# Fitting a helical minibinder to a c-type cytochrome

The site on this c-type cytochrome from Pseudomonadota mixes hydrophobic side chains with arginines and acids. A binder has to cover the greasy parts without taking water away from charges it cannot pair. All structures and binding outcomes here come from computational prediction, with nothing measured.

Target sequence: MPPTPTHHARRLAAIGLFCASALMAPAHATTPRAPEVDSSALAPLANPEGETNPYRNDPRAIAIGRDAFNQSCASCHGVDADASRSPAPDLRRIGRICARVPEPDLKRRCLTDADVYFRSTVEKGKIKLGIEHMPPWKDILPTELIWAIRSFVETAQGQRR

Starting binder: MIEEFFKKFPPKGNSKLFFELLISMYKHGSSREELEEFIEDVSEYLQDDDTVDVFYEFLDKIQ

Structure prediction before any mutation:
């Protein structure tokens, strides 16, 4: 037994749905949006083209990066990088690959490789066979914020124990 | 033993690095479960099934 609407939704639905359907199509998910964060506490980059994260383990960068991540990345990667209900990669896995390495020299090489991969992937996106699996962020995120996000991600812990 | 695996999979950029990481974790007492967890994390990063298969083959040999 379908309920009858108790308000004038029918007249609004007839007019609004037709026009709104054409105009209210979702414009979400694939459009990168810059985060609204105060990044003034981040030290300026001595080398903007540097391959390694200058903010590693910096609590200010981690906090700023978490805020930026949850504004710009979480729609695909999950809040706080918890991708349990998302098709996008669980970034906590990538962020913790090097954390398990006990040898200092090997860990340093691992972190350098992970930093290069992270920055390149964020800047260029992932485009496979002409399909944009992750949009490019180079013109949207300043390099300082990319490194702050990296600092957050590499300390985020997964719930896959 | 590591030389044998690199004959199968000649080093390409970071694949040698990740095998060195796996060996280091093994030598420092990581459990099989921890090593498998590492391989899964690396597989997401590499997206290279042949390299991942070699890593699992290595785990089977050091059992």
């Amino acid at each position: 037994m379908p309920p009858t609407p108790t308000h004038h939704a029918r007249r609004l639905a007839a007019i609004g749905l037709f026009c709104a359907s054409a105009l209210m199509a979702p414009a979400h998910a694939t459009t990168p949006r810059a985060p609204e964060v105060d990044s003034s506490a981040l030290a300026p980059l001595a080398n903007p083209e540097g391959e390694t994260n200058p903010y590693r383990n910096d609590p200010r960068a981690i906090a700023i990066g978490r805020d930026a991540f949850n504004q710009s990345c979480a729609s695909c990667h999950g809040v706080d990088a918890d991708a349990s209900r998302s098709p996008a990669p669980d970034l906590r896995r990538i962020g913790r690959i090097c954390a398990r390495v006990p040898e200092p020299d090997l860990k340093r090489r691992c972190l350098t490789d992970a930093d290069v991969y992270f920055r390149s992937t964020v800047e260029k996106g992932k485009i496979k066979l002409g399909i944009e699996h992750m949009p490019p962020w180079k013109d949207i995120l300043p390099t300082e914020l990319i490194w702050a996000i990296r600092s957050f991600v590499e300390t985020a812990q997964g719930q896959r124990r | 033993m590591i030389e044998e695996f690199f004959k199968k999979f000649p080093p390409k950029g970071n694949s040698k690095l990740f095998f060195e990481l796996l060996i280091s974790m093994y030598k420092h007492g990581s459990s099989r479960e921890e090593l498998e967890e590492f391989i899964e994390d690396v597989s997401e990063y590499l997206q290279d099934d042949d390299t991942v298969d070699v890593f699992y083959e290595f785990l089977d040999k050091i059992q």

The binder has 63 residues and meets the target mainly through its second and third helices. Every mutation is in the binder, and every residue numbered 89 or higher is the target's. Each variant is built on the current lead, the best design so far, and compared with it.

## Helix 2 and the surface around Leu106

Leu17Met and Glu20Met come first, together. Leu17 rests against Arg109 and Asp113, while Glu20 lies on Leu106 and forms a salt bridge with Arg109. This binder is predicted to bind more weakly than the starting design. Met17 keeps only Asp113 and Met20 just grazes Leu106, so letting go of Arg109 is a plausible cost.

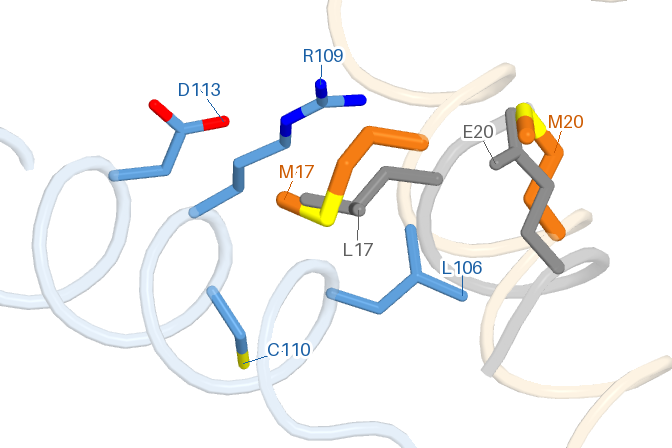
Leu17Met and Glu20Met near Leu106, Arg109 and Asp113, with old side chains in gray, new ones in orange and target residues in blue. The close-ups each come from a single predicted structure, whose polar contacts are dashed; only those that persist from model to model count as bonds in the text.

Leu17Val shortens the same leucine, and Glu37Ile replaces a helix 3 acid paired with Arg100. The binder with both is a weaker predicted hit. It has no reliable modelled pose, so contacts cannot explain the result.

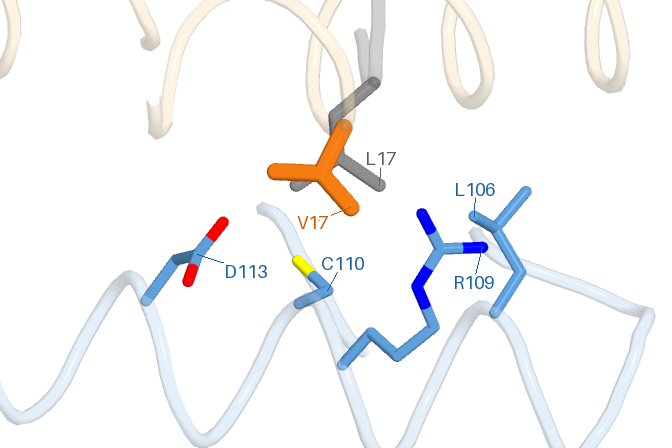
Leu17Val beside Leu106, Arg109, Cys110 and Asp113.

Leu21Ile alters a side chain nestled against Val101, Leu106 and Cys110. The computed call is better, making this the current lead. Ile21 touches the same residues, so its branching may simply fit this hydrophobic patch more snugly.

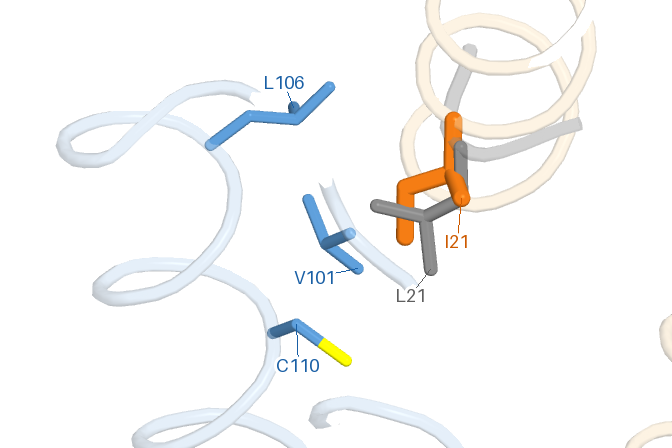
Leu21Ile with Val101, Leu106 and Cys110.

## Both helices and the region around Asp113

Tyr45Val removes a helix 3 ring that contacts Ile94, Ile97, Ala114 and Tyr117 and hydrogen-bonds to Asp113. It yields a binder with about the same predicted affinity, and the lead stays. Val45 touches only Tyr117, suggesting that the tyrosine's wider network adds little overall.

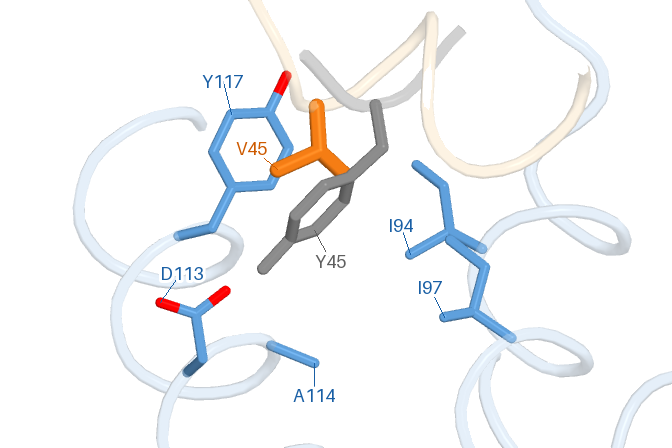
Tyr45Val among Ile94, Ile97, Asp113, Ala114 and Tyr117.

Ser24Glu lengthens a helix 2 residue that only brushes Pro102, Glu103 and Leu106. The variant is predicted to bind about as well and is not kept. Glu24 packs against all three, but binder His28 loses Glu103, perhaps cancelling the gain.

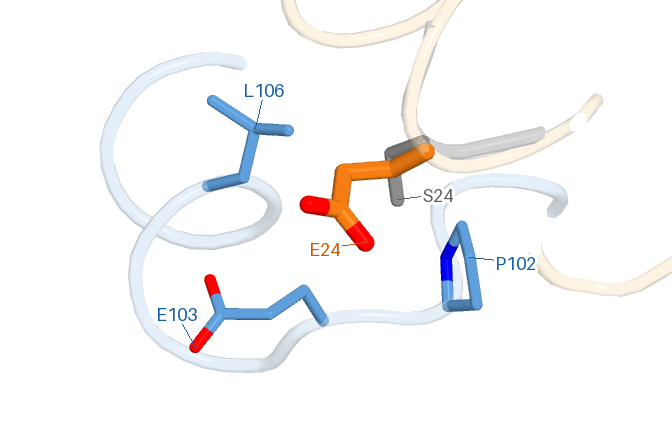
Ser24Glu near Pro102, Glu103 and Leu106.

Leu17Phe comes with Phe18Met. Leu17 sits on Arg109 and Asp113, while Phe18 skims Ile97 and Asp113. This binder is expected to bind more weakly. Phe17 adds Leu106 and Cys110, but Met18 finds no stable partner, and binder Asn14 and Tyr45 lose hydrogen bonds to Asp113. The extra packing may not repay the disturbance around that acid.

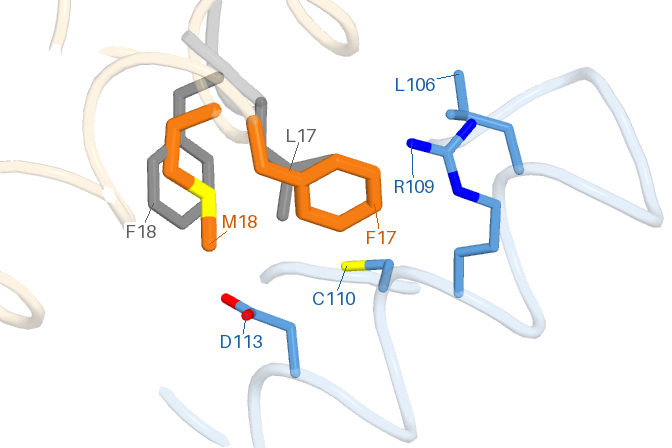
Leu17Phe and Phe18Met near Leu106, Arg109, Cys110 and Asp113, with the old binder overlaid on the new pose.

Phe18Tyr adds a hydroxyl to that lightly engaged ring, and Met25Leu changes a residue lying on Arg100 and Pro102. The pair gives a stronger predicted hit and becomes the current lead. Tyr18 hydrogen-bonds to Asp113, Leu25 keeps Arg100, and binder Ser24 gains a hydrogen bond to Glu103. A donor for the Asp113 carboxylate makes chemical sense, though neither mutation is tested alone.

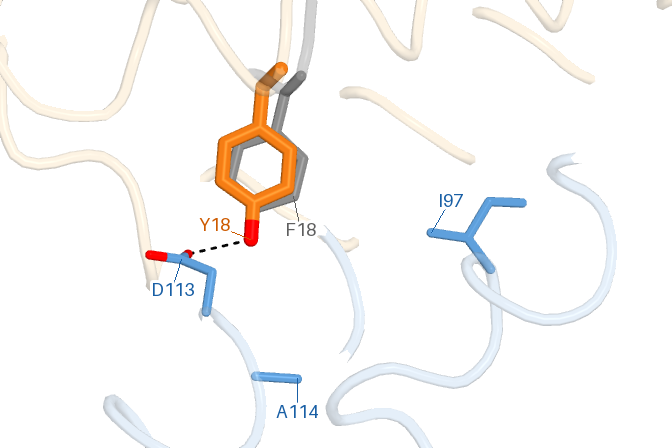
Phe18Tyr with Ile97, Asp113 and Ala114.

## Helix 3 and the stretch from Arg93 to Tyr117

Asp41Tyr replaces an acid that forms a salt bridge with Arg96. The computed call is no difference, so Asp41 stays. Tyr41 meets Ile94 and hydrogen-bonds to the Gly95 backbone, while binder Tyr45 loses Ile94 and Ala114. It looks like an even trade.

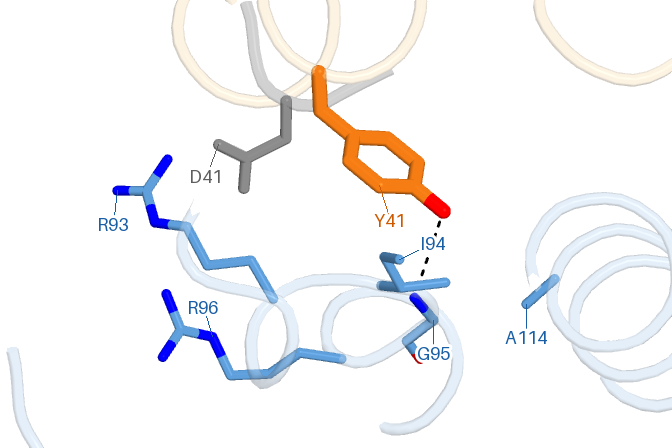
Asp41Tyr near Arg93, Ile94, Gly95, Arg96 and Ala114.

Asn14Gln lengthens a loop residue hydrogen-bonded to Asp113, and Glu34Asp shortens an acid paired with Arg100. Together they yield a binder predicted to match the lead, which stands. Both interactions survive, probably because the functional groups are unchanged.

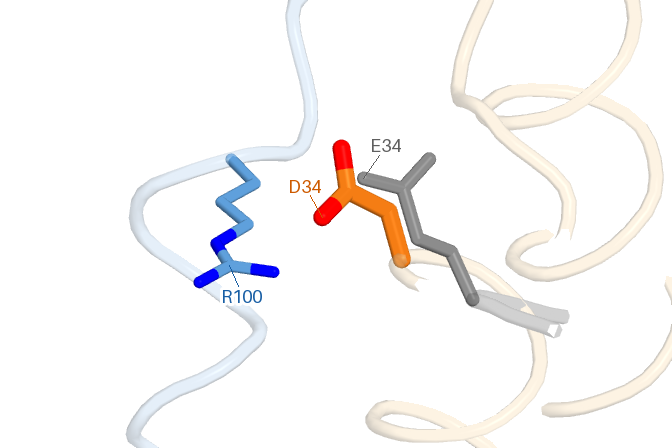
Glu34Asp beside Arg100.

Phe38Tyr adds a hydroxyl to a ring resting on Ile97. Tyr45Phe removes one from a residue that now touches Ile94 and Ala114 and hydrogen-bonds to the Gly95 backbone. The variant is modelled to bind about as well and is set aside. Tyr38 keeps Ile97 and Phe45 shifts to Tyr117, again suggesting that the hydroxyl at 45 is dispensable.

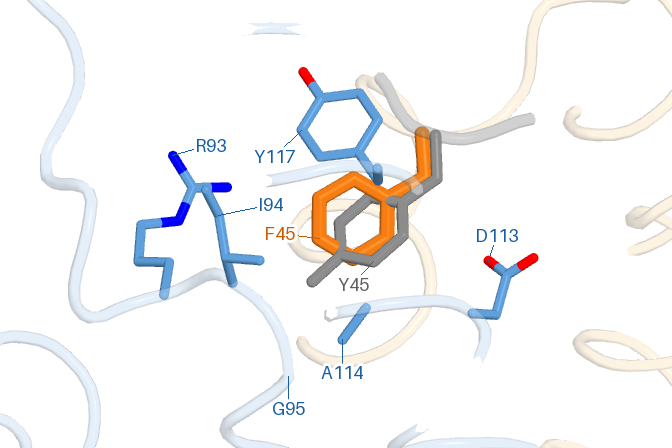
Tyr45Phe near Ile94, Gly95, Ala114 and Tyr117.

Tyr45Ile replaces that same tyrosine, while Val42Ala trims a residue with no consistent target contact. This binder is predicted to bind far more strongly and becomes the current lead. Ile45 settles against Ala114 and Tyr117, Ala42 brushes Ile97, and binder Asp41 and Asn14 gain packing on Ile97 and Asp113, respectively. Smaller side chains may let the helix seat better, but the credit belongs to the pair.

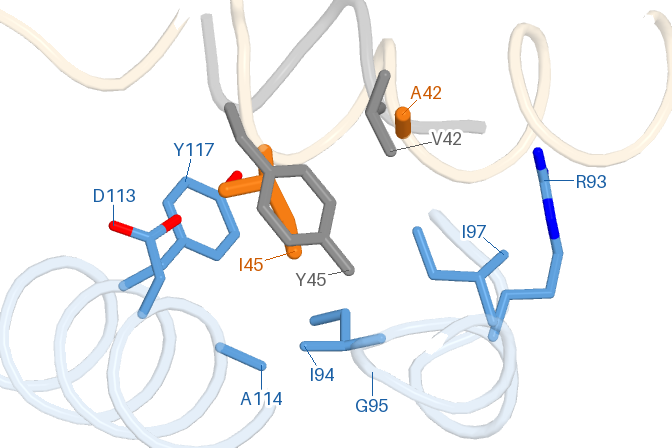
Tyr45Ile and Val42Ala near Ile94, Ile97, Ala114 and Tyr117.

## The polar rim near Glu103 and Arg109

Ser24His replaces the serine hydrogen-bonded to Glu103, alongside Glu34Asp, where the glutamate now only grazes Arg100. The result is a weaker predicted hit. His24 packs against Pro102, Glu103 and Leu106 without that bond, and binder Leu25 and His28 lose contacts. Asp34 pairs with Arg100 and was tolerated earlier, so the histidine is the likelier cause.

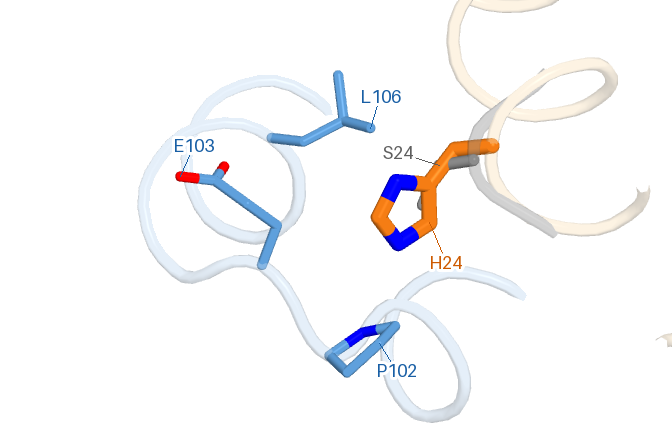
Ser24His with Pro102, Glu103 and Leu106.

Asn14Leu removes an amide hydrogen-bonded to Asp113, and Glu20Lys reverses the charge paired with Arg109. The computed call is far worse. Leu14 touches Asp113 but cannot bond to its carboxylate, and Lys20 puts a positive charge near Arg109. Either could hurt, and they may compound.

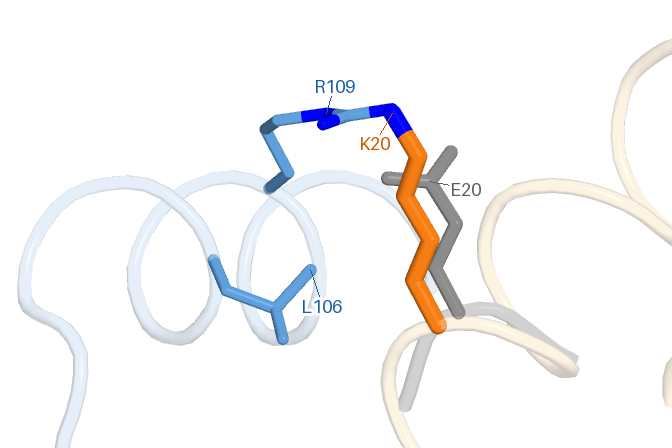
Glu20Lys near Leu106 and Arg109.

## Helix 3 along Tyr117 and the arginines

Ile45Trp enlarges the side chain on Ala114 and Tyr117. It yields a much looser predicted binder. Trp45 reaches Ile94, Gly95, Ile97 and Tyr117 and hydrogen-bonds to Asp113, but binder Glu44 loses its packing and side-chain hydrogen bond with Tyr117. The indole probably takes up too much room, despite its extra contacts.

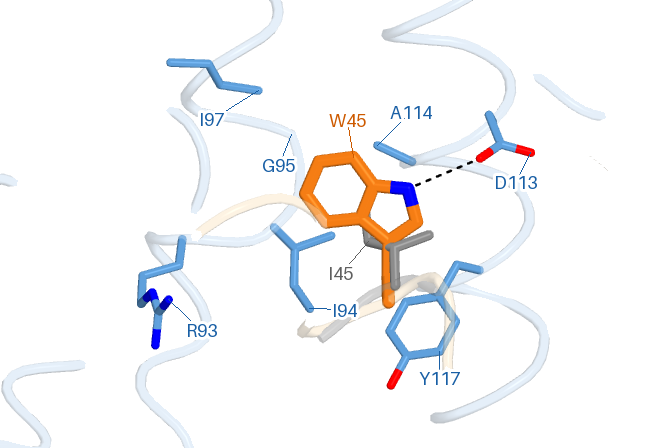
Ile45Trp among Ile94, Gly95, Ile97, Asp113, Ala114 and Tyr117.

Phe38Glu changes the ring on Ile97. Glu44Pro replaces a residue that touches Pro89, hydrogen-bonds to Tyr117 and pairs with Lys126. The variant is predicted to bind far worse. Glu38 gains salt bridges to Arg100 and Arg160 but sets a charge against Ile97, while Pro44 keeps only a backbone hydrogen bond to Tyr117. Proline may also distort the helix.

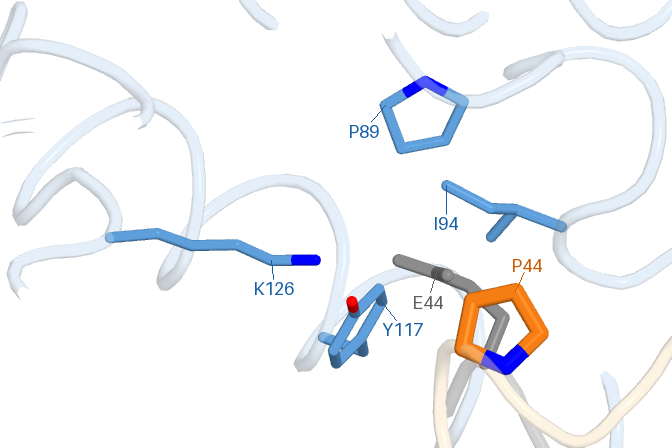
Glu44Pro near Pro89, Ile94, Tyr117 and Lys126.

Glu34Gly removes a side chain at the edge of Arg100, and Asp41Asn neutralizes an acid now bridging Arg93 and Arg96. This binder is expected to bind more weakly. Asn41 keeps Ile97 and hydrogen-bonds to Arg93, but both salt bridges go. Since uncharged Tyr41 was tolerated in an earlier lead, glycine loosening the helix may matter as much.

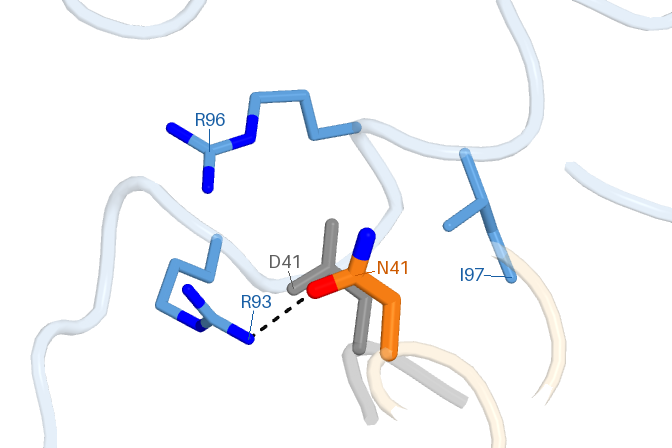
Asp41Asn with Arg93, Arg96 and Ile97.

Glu37Asp shortens the acid paired with Arg96 and Arg100, and Ile45Leu reshapes the contact with Ala114 and Tyr117. The binder with both is a weaker predicted hit. Asp37 turns to Arg161 instead, while Leu45 keeps its partners and adds Ile97. Lost reach at 37 is a plausible cause, though the leucine may contribute.

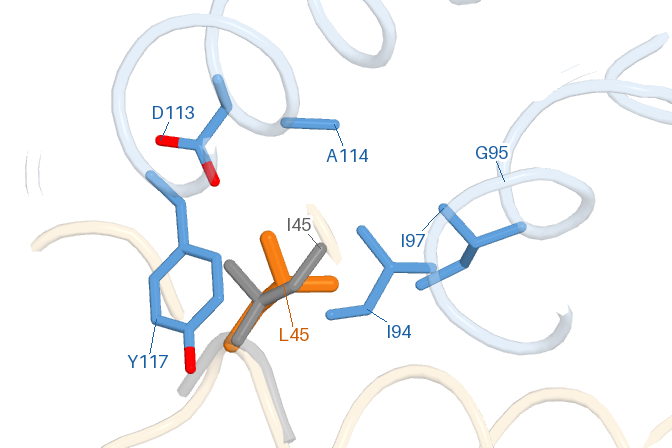
Ile45Leu near Ile97, Ala114 and Tyr117.

## What the site asks of a binder

The best design overall carries Phe18Tyr, Leu21Ile, Met25Leu, Val42Ala and Tyr45Ile. Its modelled interface is confident, and its predicted binding is far better than the starting design's.

Final binder: MIEEFFKKFPPKGNSKLYFEILISLYKHGSSREELEEFIEDASEILQDDDTVDVFYEFLDKIQ

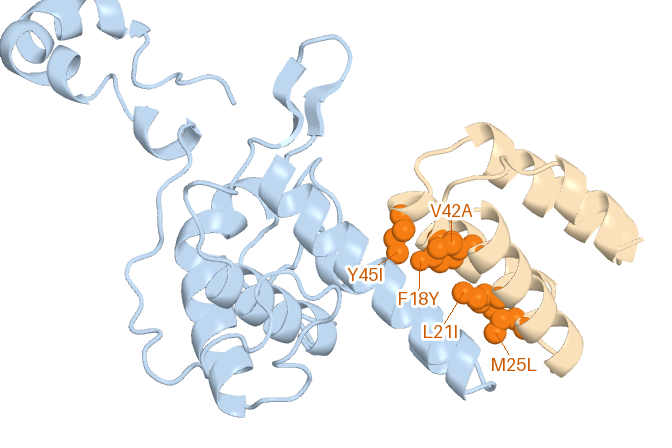
The final complex, with the target pale blue, the binder pale orange and side chains that differ from the start as orange spheres.

The predictions favor compact hydrophobic residues at the main packing positions: Ile21 on Leu106 and Cys110, and Ile45, accompanied by Ala42, on Ala114 and Tyr117. Leu17 and Leu25 cover Arg109 and Arg100, and an aromatic at 38 covers Ile97.

Around these, they favor hydrogen-bond donors for the target's acids, with Asn14 and Tyr18 facing Asp113 and Ser24 facing Glu103. Its basic residues are met by acids: Glu20 for Arg109, Glu37 for Arg96 and Arg100, Glu44 for Lys126 and, less decisively, Asp41 for Arg93 and Arg96.

The clearest thing to avoid is tryptophan at 45. Paired mutations also argue against a positive charge at 20, an acid at 38, and proline or glycine in helix 3. In these models, extra contacts often bring no gain when a neighboring residue has to give up its own.